# Mutating a minibinder against a Markadamsvirinae homing endonuclease

The target is a homing endonuclease from Markadamsvirinae, or possibly one domain of it.

Target sequence: MSLYKVYILANRDLMKIPKRTKIGISMNPHDRIRTLNLDKIVYRGFEDLYVYGIYETHNPRDLEHAAHIYFKKYRCNLRGFEGCTEFFDIHPQLAERFLLNTGAKKIYDPNINLEVDV

Starting binder sequence: MRRQLREILPTLSERGIDDLADALRAVGPEMADFAFAPERRKNPDLLVKLLIFHADDAGHHETARDLREILEEVEAAMRQ

Co-folded model of the target and the binder:
């Protein structure tokens, strides 16, 4: 068993082009997003990312890897920071559909889980 | 590809195996390599769910339904 969760980060403005959807793993996805937002100069164009969802699975590394393979042709060509190869020009709903259909259970949704956002 | 699929899914029909081979070929060799790696056998629920996803994505919905029955058996075994 792993303490890691799978998470999706997305732009708050889903009409923004190109989309910057991240699929990653972390023990603390909320802490990860705070770090990214503080360093937004490094991420250029990612000024307003938020946690779209957090997901639980028995093997988060394998699920993340499968997702990265599946969306590889949509990968953003970002460089120069940790995790830069894990952003995809896709709507976050597509990333979520893949995770849910391949074994993940959603454990956080910002539209429902107000307690986590506090 | 067929032999590897039969090893993973010994009870699936020949049509089902052909459908999955078609679906994985359409996605590309990297996904097939991922699916057939020995490490995937440690997480058989992930493997079967991945195959269901690709079967449906390729339009092989009858095969996807057959795989869901196999998934139920896998999930039951994992709960015990």
């Amino acid at each position: 068993m792993s303490l890691y969760k799978v998470y999706i980060l997305a732009n708050r403005d889903l009409m923004k082009i190109p989309k910057r959807t991240k699929i990653g793993i972390s023990m603390n996805p909320h802490d990860r997003i705070r770090t990214l937002n503080l360093d937004k100069i490094v991420y250029r164009g990612f000024e307003d990312l938020y946690v779209y969802g957090i997901y639980e699975t028995h093997n988060p590394r394998d699920l993340e890897h499968a997702a990265h393979i599946y969306f590889k042709k949509y990968r953003c060509n970002l460089r120069g920071f940790e995790g830069c190869t894990e952003f995809f020009d896709i709507h976050p709903q597509l990333a979520e559909r893949f995770l849910l259909n391949t074994g993940a259970k959603k454990i956080y949704d910002p539209n429902i889980n107000l307690e986590v956002d506090v | 590809m067929r032999r590897q699929l039969r090893e993973i899914l010994p009870t699936l029909s020949e049509r089902g195996i052909d459908d999955l081979a078609d679906a994985l070929r359409a996605v590309g060799p990297e996904m097939a390599d991922f699916a057939f790696a020995p490490e995937r056998r440690k997480n058989p629920d992930l493997l079967v769910k991945l195959l269901i996803f690709h079967a449906d994505d390729a339009g092989h919905h009858e095969t996807a339904r057959d795989l869901r029955e196999i998934l139920e058996e896998v999930e039951a075994a994992m709960r015990q």

Nothing here comes from a binding experiment; every structure and every outcome is a computed prediction.

## N43Q and V48T

The first mutant changes two binder residues. N43 sits in a loop and rests against the target's N59, while V48, in helix 5, has no consistent contact with the target.

The modelled interface is plausibly more stable, so this becomes the working design. Q43 hydrogen bonds to the target's N59 and D62, and T48 still makes no lasting contact. Glutamine's extra carbon may bring its amide within reach of both partners, though the paired mutations cannot be credited separately.

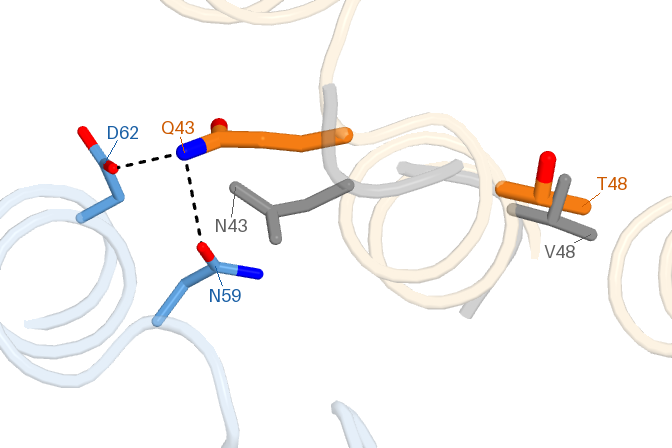
N43Q and V48T with the target's N59 and D62; in the close-ups, old side chains are gray, new ones orange and target residues blue. Here and below, any dashes link polar atoms that lie close in one sampled model; the text follows the consensus of the predictions, so the two can differ.

## L50V

L50, in the binder's helix 5, packs against the target's F98. Checked in silico, the smaller valine looks like an upgrade, and it is carried forward.

V50 still meets F98, and the binder's V27 and F53 now reach the target's Y70 and R97, respectively. A few contacts lapse, including Q43's hydrogen bond to N59. A shorter side chain may let the surrounding helices settle differently against the target.

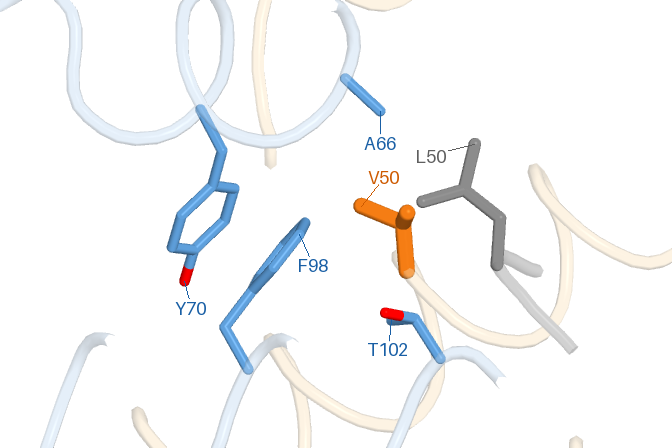
L50V with the target's A66, Y70, F98 and T102.

## F34M and Q43E

The binder's F34, in helix 3, lies across the target's H65, A66 and I69. Q43 hydrogen bonds to the target's D62.

This mutant is predicted to grip far less firmly than the working design, and is set aside. M34 touches the same three residues, but without a flat ring. E43 hydrogen bonds to N59 while placing a negative charge beside the negative D62. Repulsion is a likely contributor, although either mutation could be costly.

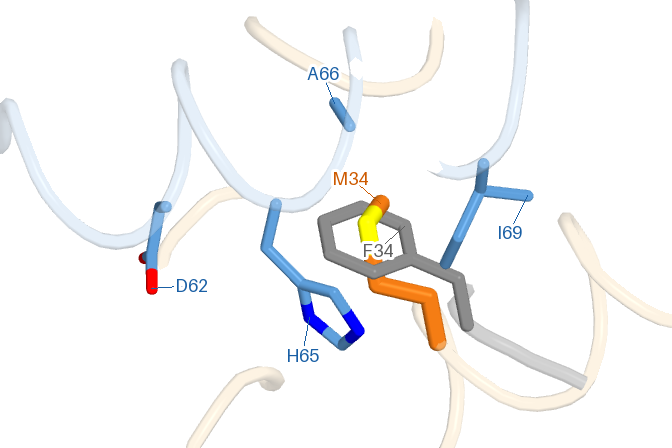
F34M with the target's D62, H65, A66 and I69.

## V27T and R40E

V27, in the binder's helix 2, touches the target's Y70. R40, in helix 4, forms a salt bridge with the target's D62 and also packs against and hydrogen bonds to H65.

Here the takeaway is that predicted binding deteriorates sharply, with no reliable placement on the target. Reversing the charge near D62 would turn attraction into repulsion, and threonine makes a greasy contact more polar. Their shares of the loss are unknown.

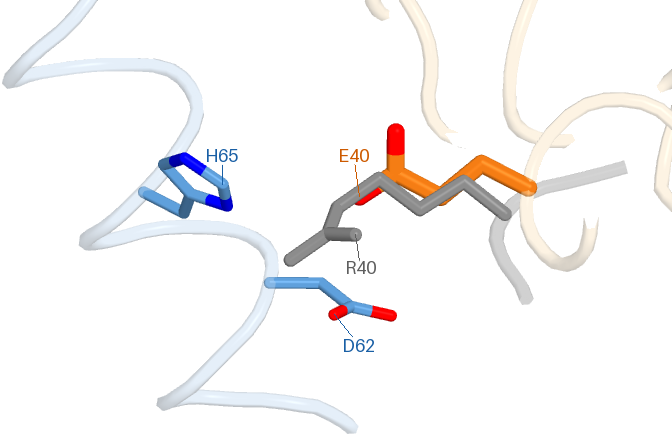
R40E, overlaid on the earlier design's pose, with the target's D62 and H65.

## E30D and K49Y

The binder's E30, in helix 3, both packs against the target's K72 and forms a salt bridge with it. K49, in helix 5, leans on the target's T102.

After these mutations, the expected affinity is much lower. D30 keeps the salt bridge but loses the packing, and Y49 touches N101 and T102. A shorter acid or a bulky ring may fit poorly, but such modest contact changes do not explain so large a drop.

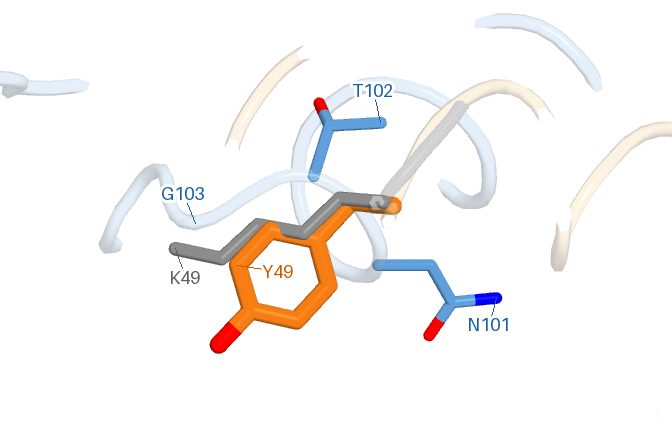
K49Y with the target's N101, T102 and G103.

## K49R

This time the binder's K49, resting on the target's T102, changes alone. The predicted interface is plausibly about as stable as before, and the working design keeps lysine.

R49 packs on T102 too. Both side chains are long, flexible and positive, which probably makes them interchangeable here.

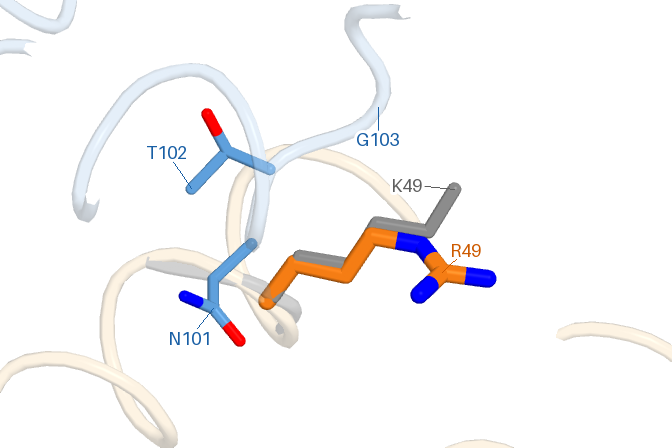
K49R with the target's N101, T102 and G103.

## F34M and K49I

Methionine again replaces the binder's F34, which covers the target's H65, A66 and I69. Isoleucine replaces K49, the neighbor of the target's T102.

In silico, the pair looks like a major downgrade, and no convincing complex emerges. Both mutants containing F34M fare badly, which casts suspicion on losing the ring. Each has a second mutation, however, and here a short, branched residue may be a poor substitute for lysine.

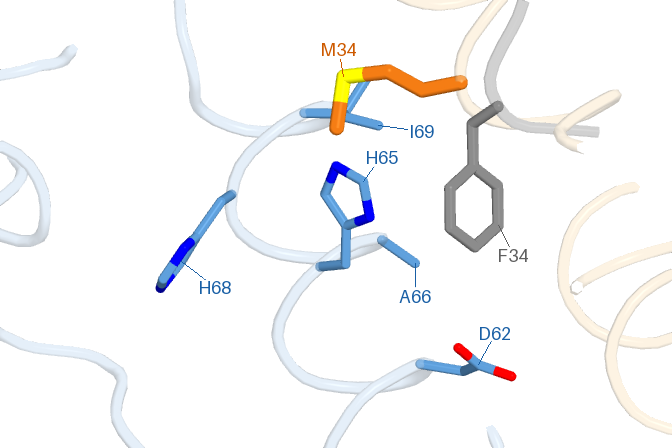
F34M, overlaid on the earlier design's pose, with the target's D62, H65, A66, H68 and I69.

## E30I and L46Q

E30 supplies the binder's salt bridge to the target's K72, and L46, in helix 5, packs against the target's D62.

The resulting binder is modelled as holding the target much less firmly, and its position is uncertain. Isoleucine cannot pair with lysine's charge, and glutamine puts a polar amide where leucine offered a nonpolar surface. Either change could account for the result.

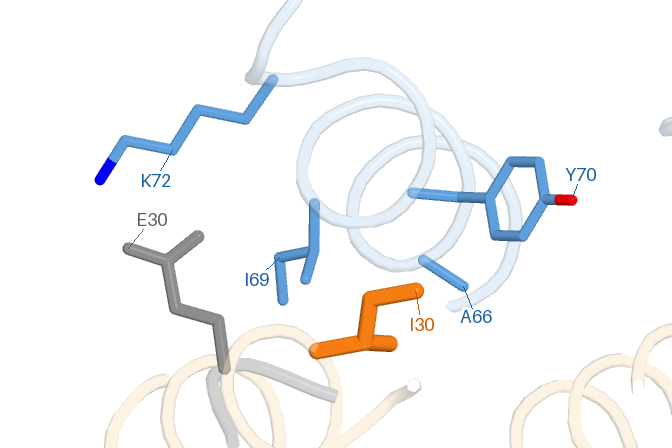
E30I, overlaid on the earlier design's pose, with the target's A66, I69, Y70 and K72.

## F34L

Now the binder's F34 is mutated by itself, swapping the ring that spans the target's H65, A66 and I69 for leucine. The upshot is that computed binding weakens, so phenylalanine stays.

Of those three residues, L34 reaches only A66. Elsewhere, the binder's D57 gains a salt bridge with the target's R97, and E30 stops packing on K72. This stretch of target helix seems to need a broad aromatic face, which would also fit the methionine results.

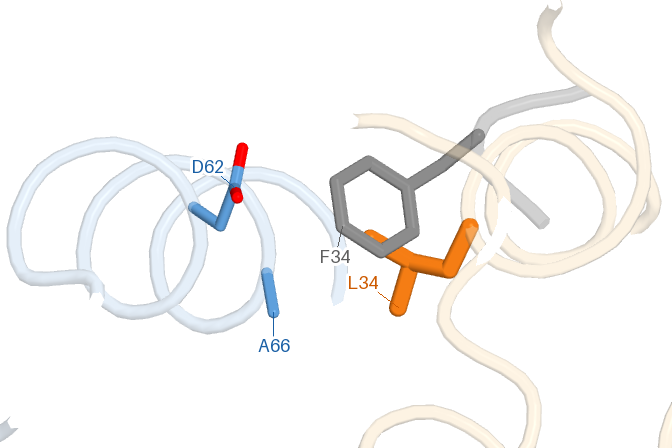
F34L with the target's D62 and A66, the old binder overlaid on the new pose.

## L46A

Alanine trims the binder's L46, which lies against the target's D62, to a single methyl group. Predicted affinity falls steeply, and the mutant finds no dependable binding pose.

This single mutation shows that the leucine matters in the model. It may fill space at the interface or brace the binder's own fold.

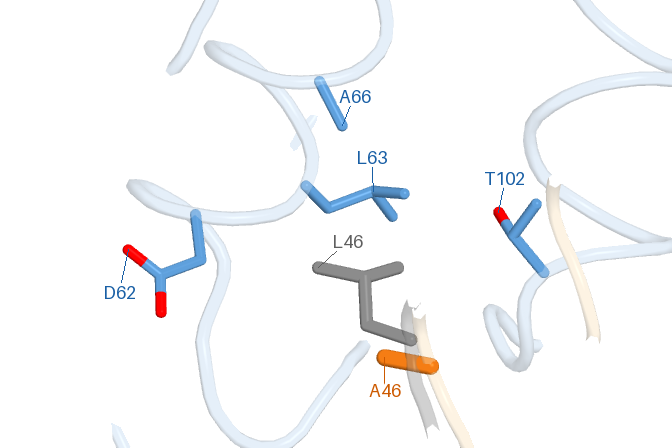
L46A with the target's D62, L63, A66 and T102.

## F53D

The binder's F53, in helix 5, nestles among the target's Y70, L94, R97, F98 and N101. With aspartate there, the modelled interface is plausibly far less stable.

The mutant cannot be placed with confidence. Aspartate is too small to fill the ring's space, and burying a charge among aromatic and aliphatic side chains is probably costly, even with R97 nearby.

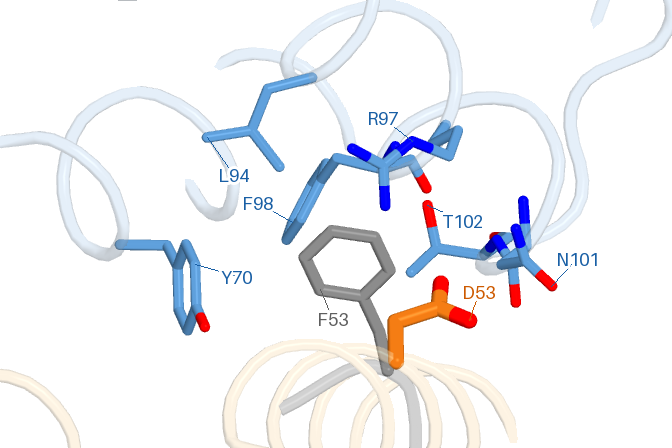
F53D, overlaid on the earlier design's pose, with the target's Y70, L94, R97, F98, N101 and T102.

## F53Y and H54Q

This mutant adds a hydroxyl to the binder's F53, in that same cluster around the target's F98. It also replaces H54, which packs on the target's Y70 and hydrogen bonds to it.

The computed result looks like a downgrade, and neither mutation is kept. Y53 retains most of the packing and hydrogen bonds to R97, but Q54 only grazes Y70, and the binder's V50 shifts from F98 to T102. Thinner coverage of Y70 or an awkward hydroxyl could be responsible.

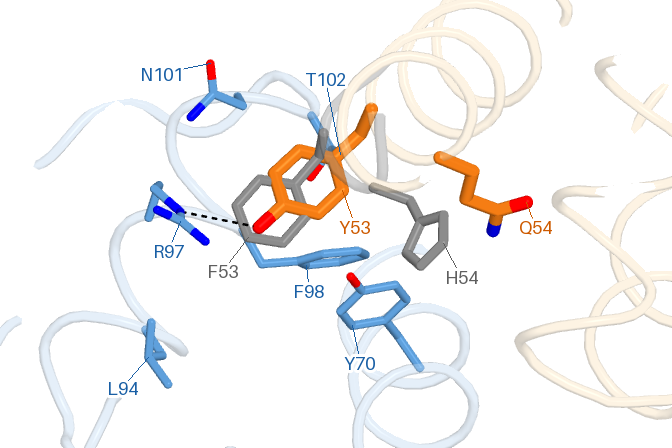
F53Y and H54Q with the target's Y70, L94, R97, F98, N101 and T102.

## H54L

The binder's H54 now changes alone, giving up the ring that packs on and hydrogen bonds to the target's Y70. This yields a binder predicted to grip more firmly, and it becomes the working design.

L54 packs against Y70 with no hydrogen bond. The binder's E30, Q43 and K49 regain contacts with the target's I69, N59 and G103, respectively, while V50 leaves F98. Nonpolar packing on the tyrosine appears more useful here than a polar bond, consistent with glutamine's meager contact.

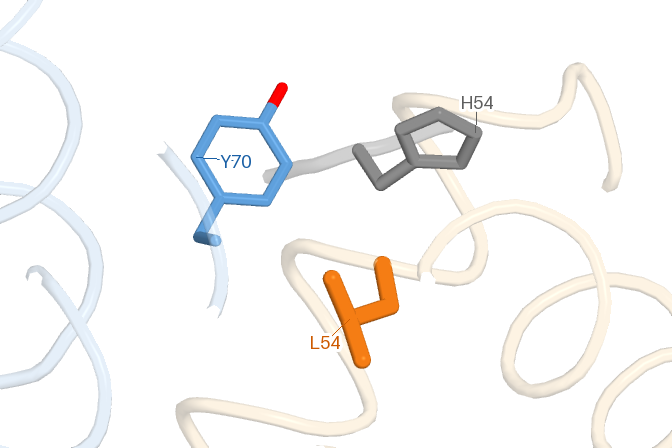
H54L with the target's Y70.

## M31D

M31, in the binder's helix 3, packs against the target's I69 and Y70. The takeaway for aspartate is that modelled binding deteriorates badly, leaving no trustworthy pose.

A short, charged side chain probably cannot cover this hydrophobic patch, and it would have to shed water with little in return.

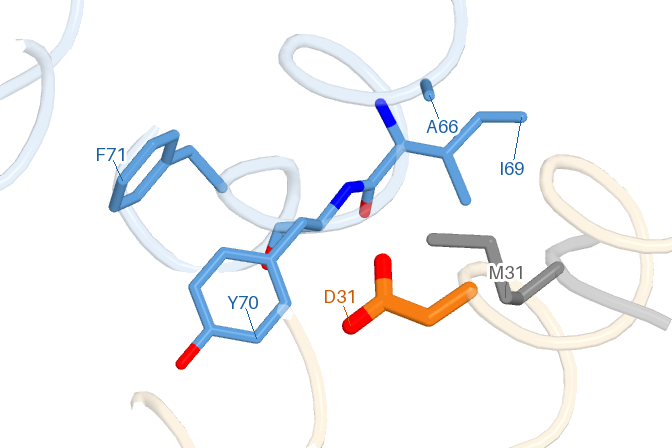
M31D, overlaid on the earlier design's pose, with the target's A66, I69, Y70 and F71.

## R40V

The binder's R40 forms a salt bridge with the target's D62. After a swap to valine, the expected affinity is lower, so arginine remains.

V40 makes no persistent contact with the target. Losing arginine's reach and charge is the likely cause, which agrees with the larger drop for the double mutant containing R40E.

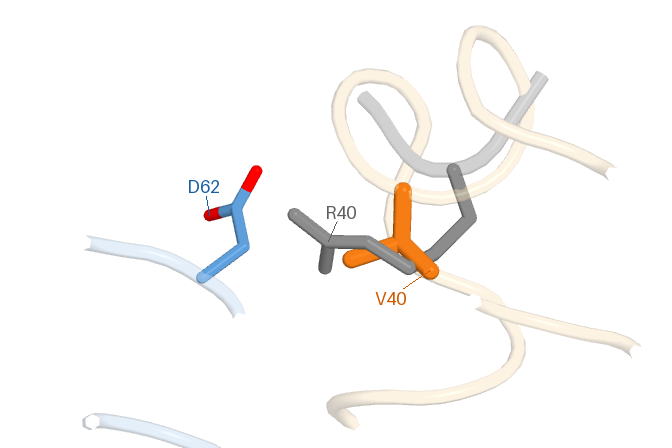
R40V with the target's D62.

## M31F and D57Y

Two aromatic rings go into the binder. One replaces M31, which touches the target's I69 and Y70, and the other replaces D57 in helix 5, which packs on and hydrogen bonds to Y70.

The predicted interface is plausibly much less stable, with no well-defined docking position. The rings may crowd Y70, or D57's hydrogen bond may be missed. The effects of the two mutations cannot be separated.

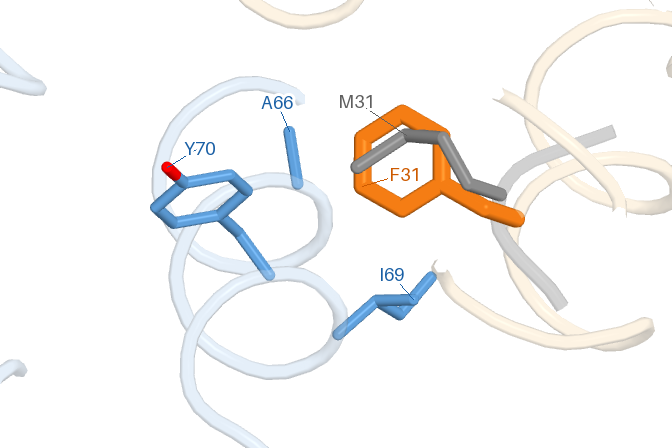
M31F with the target's A66, I69 and Y70.

## L46G

Glycine removes the side chain of the binder's L46, which packs on the target's D62. Checked computationally, this looks like a downgrade, and leucine is retained.

G46 has no stable target contact, and the binder also loses Q43's contacts with D62 and K49's with G103. Leucine may help hold its neighbors in place. The contacts do not explain why glycine costs less than alanine did, though that comparison used an earlier working design.

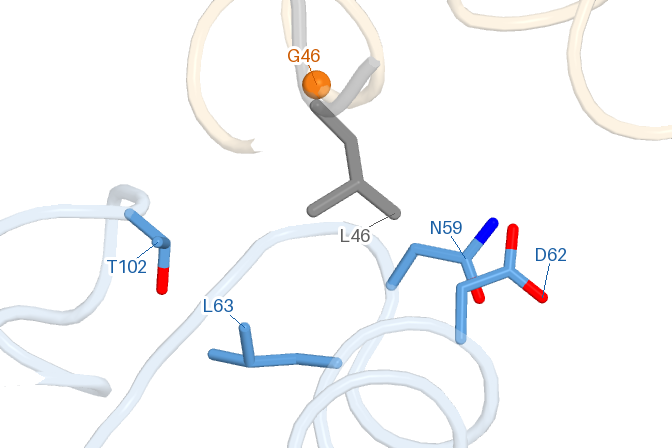
L46G with the target's N59, D62, L63 and T102.

## What this target wants from a binder

The best design carries N43Q, V48T, L50V and H54L. It is predicted to bind far better than the starting design, with a confidently modelled interface.

Final binder sequence: MRRQLREILPTLSERGIDDLADALRAVGPEMADFAFAPERRKQPDLLTKVLIFLADDAGHHETARDLREILEEVEAAMRQ

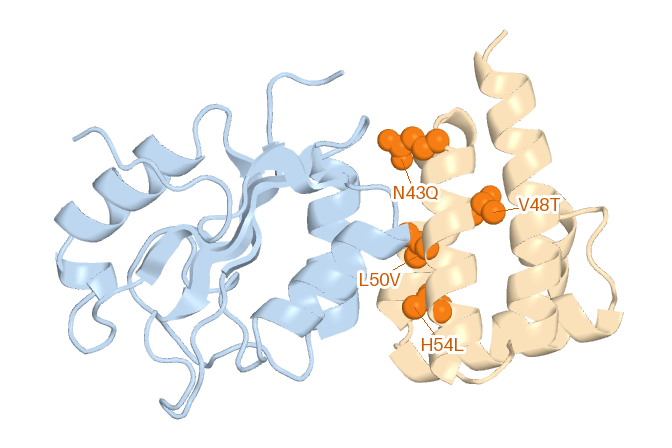
The whole final complex, with the target pale blue, the binder pale orange and side chains that differ from the start as orange spheres.

The predictions favor a hydrophobic center built on two binder phenylalanines. F34 lies across the target's D62, H65, A66 and I69, while F53 sits among Y70, R97, F98, N101 and T102. Around the target's Y70, they favor nonaromatic, nonpolar side chains at binder positions 27, 31 and 54, with D57 supplying a hydrogen bond. Valine is preferred to leucine at 50, while 46 does best with its leucine.

At the edges, the favored binder has R40 pairing with the target's D62, Q43 hydrogen bonding to N59 and D62, and E30 pairing with K72. Position 49 accepts lysine or arginine beside the target's T102.

The predictions argue against aspartate at binder positions 31 and 53, shrinking F34 or L46, and giving up R40's salt bridge. Acids facing the target's D62 and extra rings around its Y70 also look risky, although that evidence comes only from double mutants.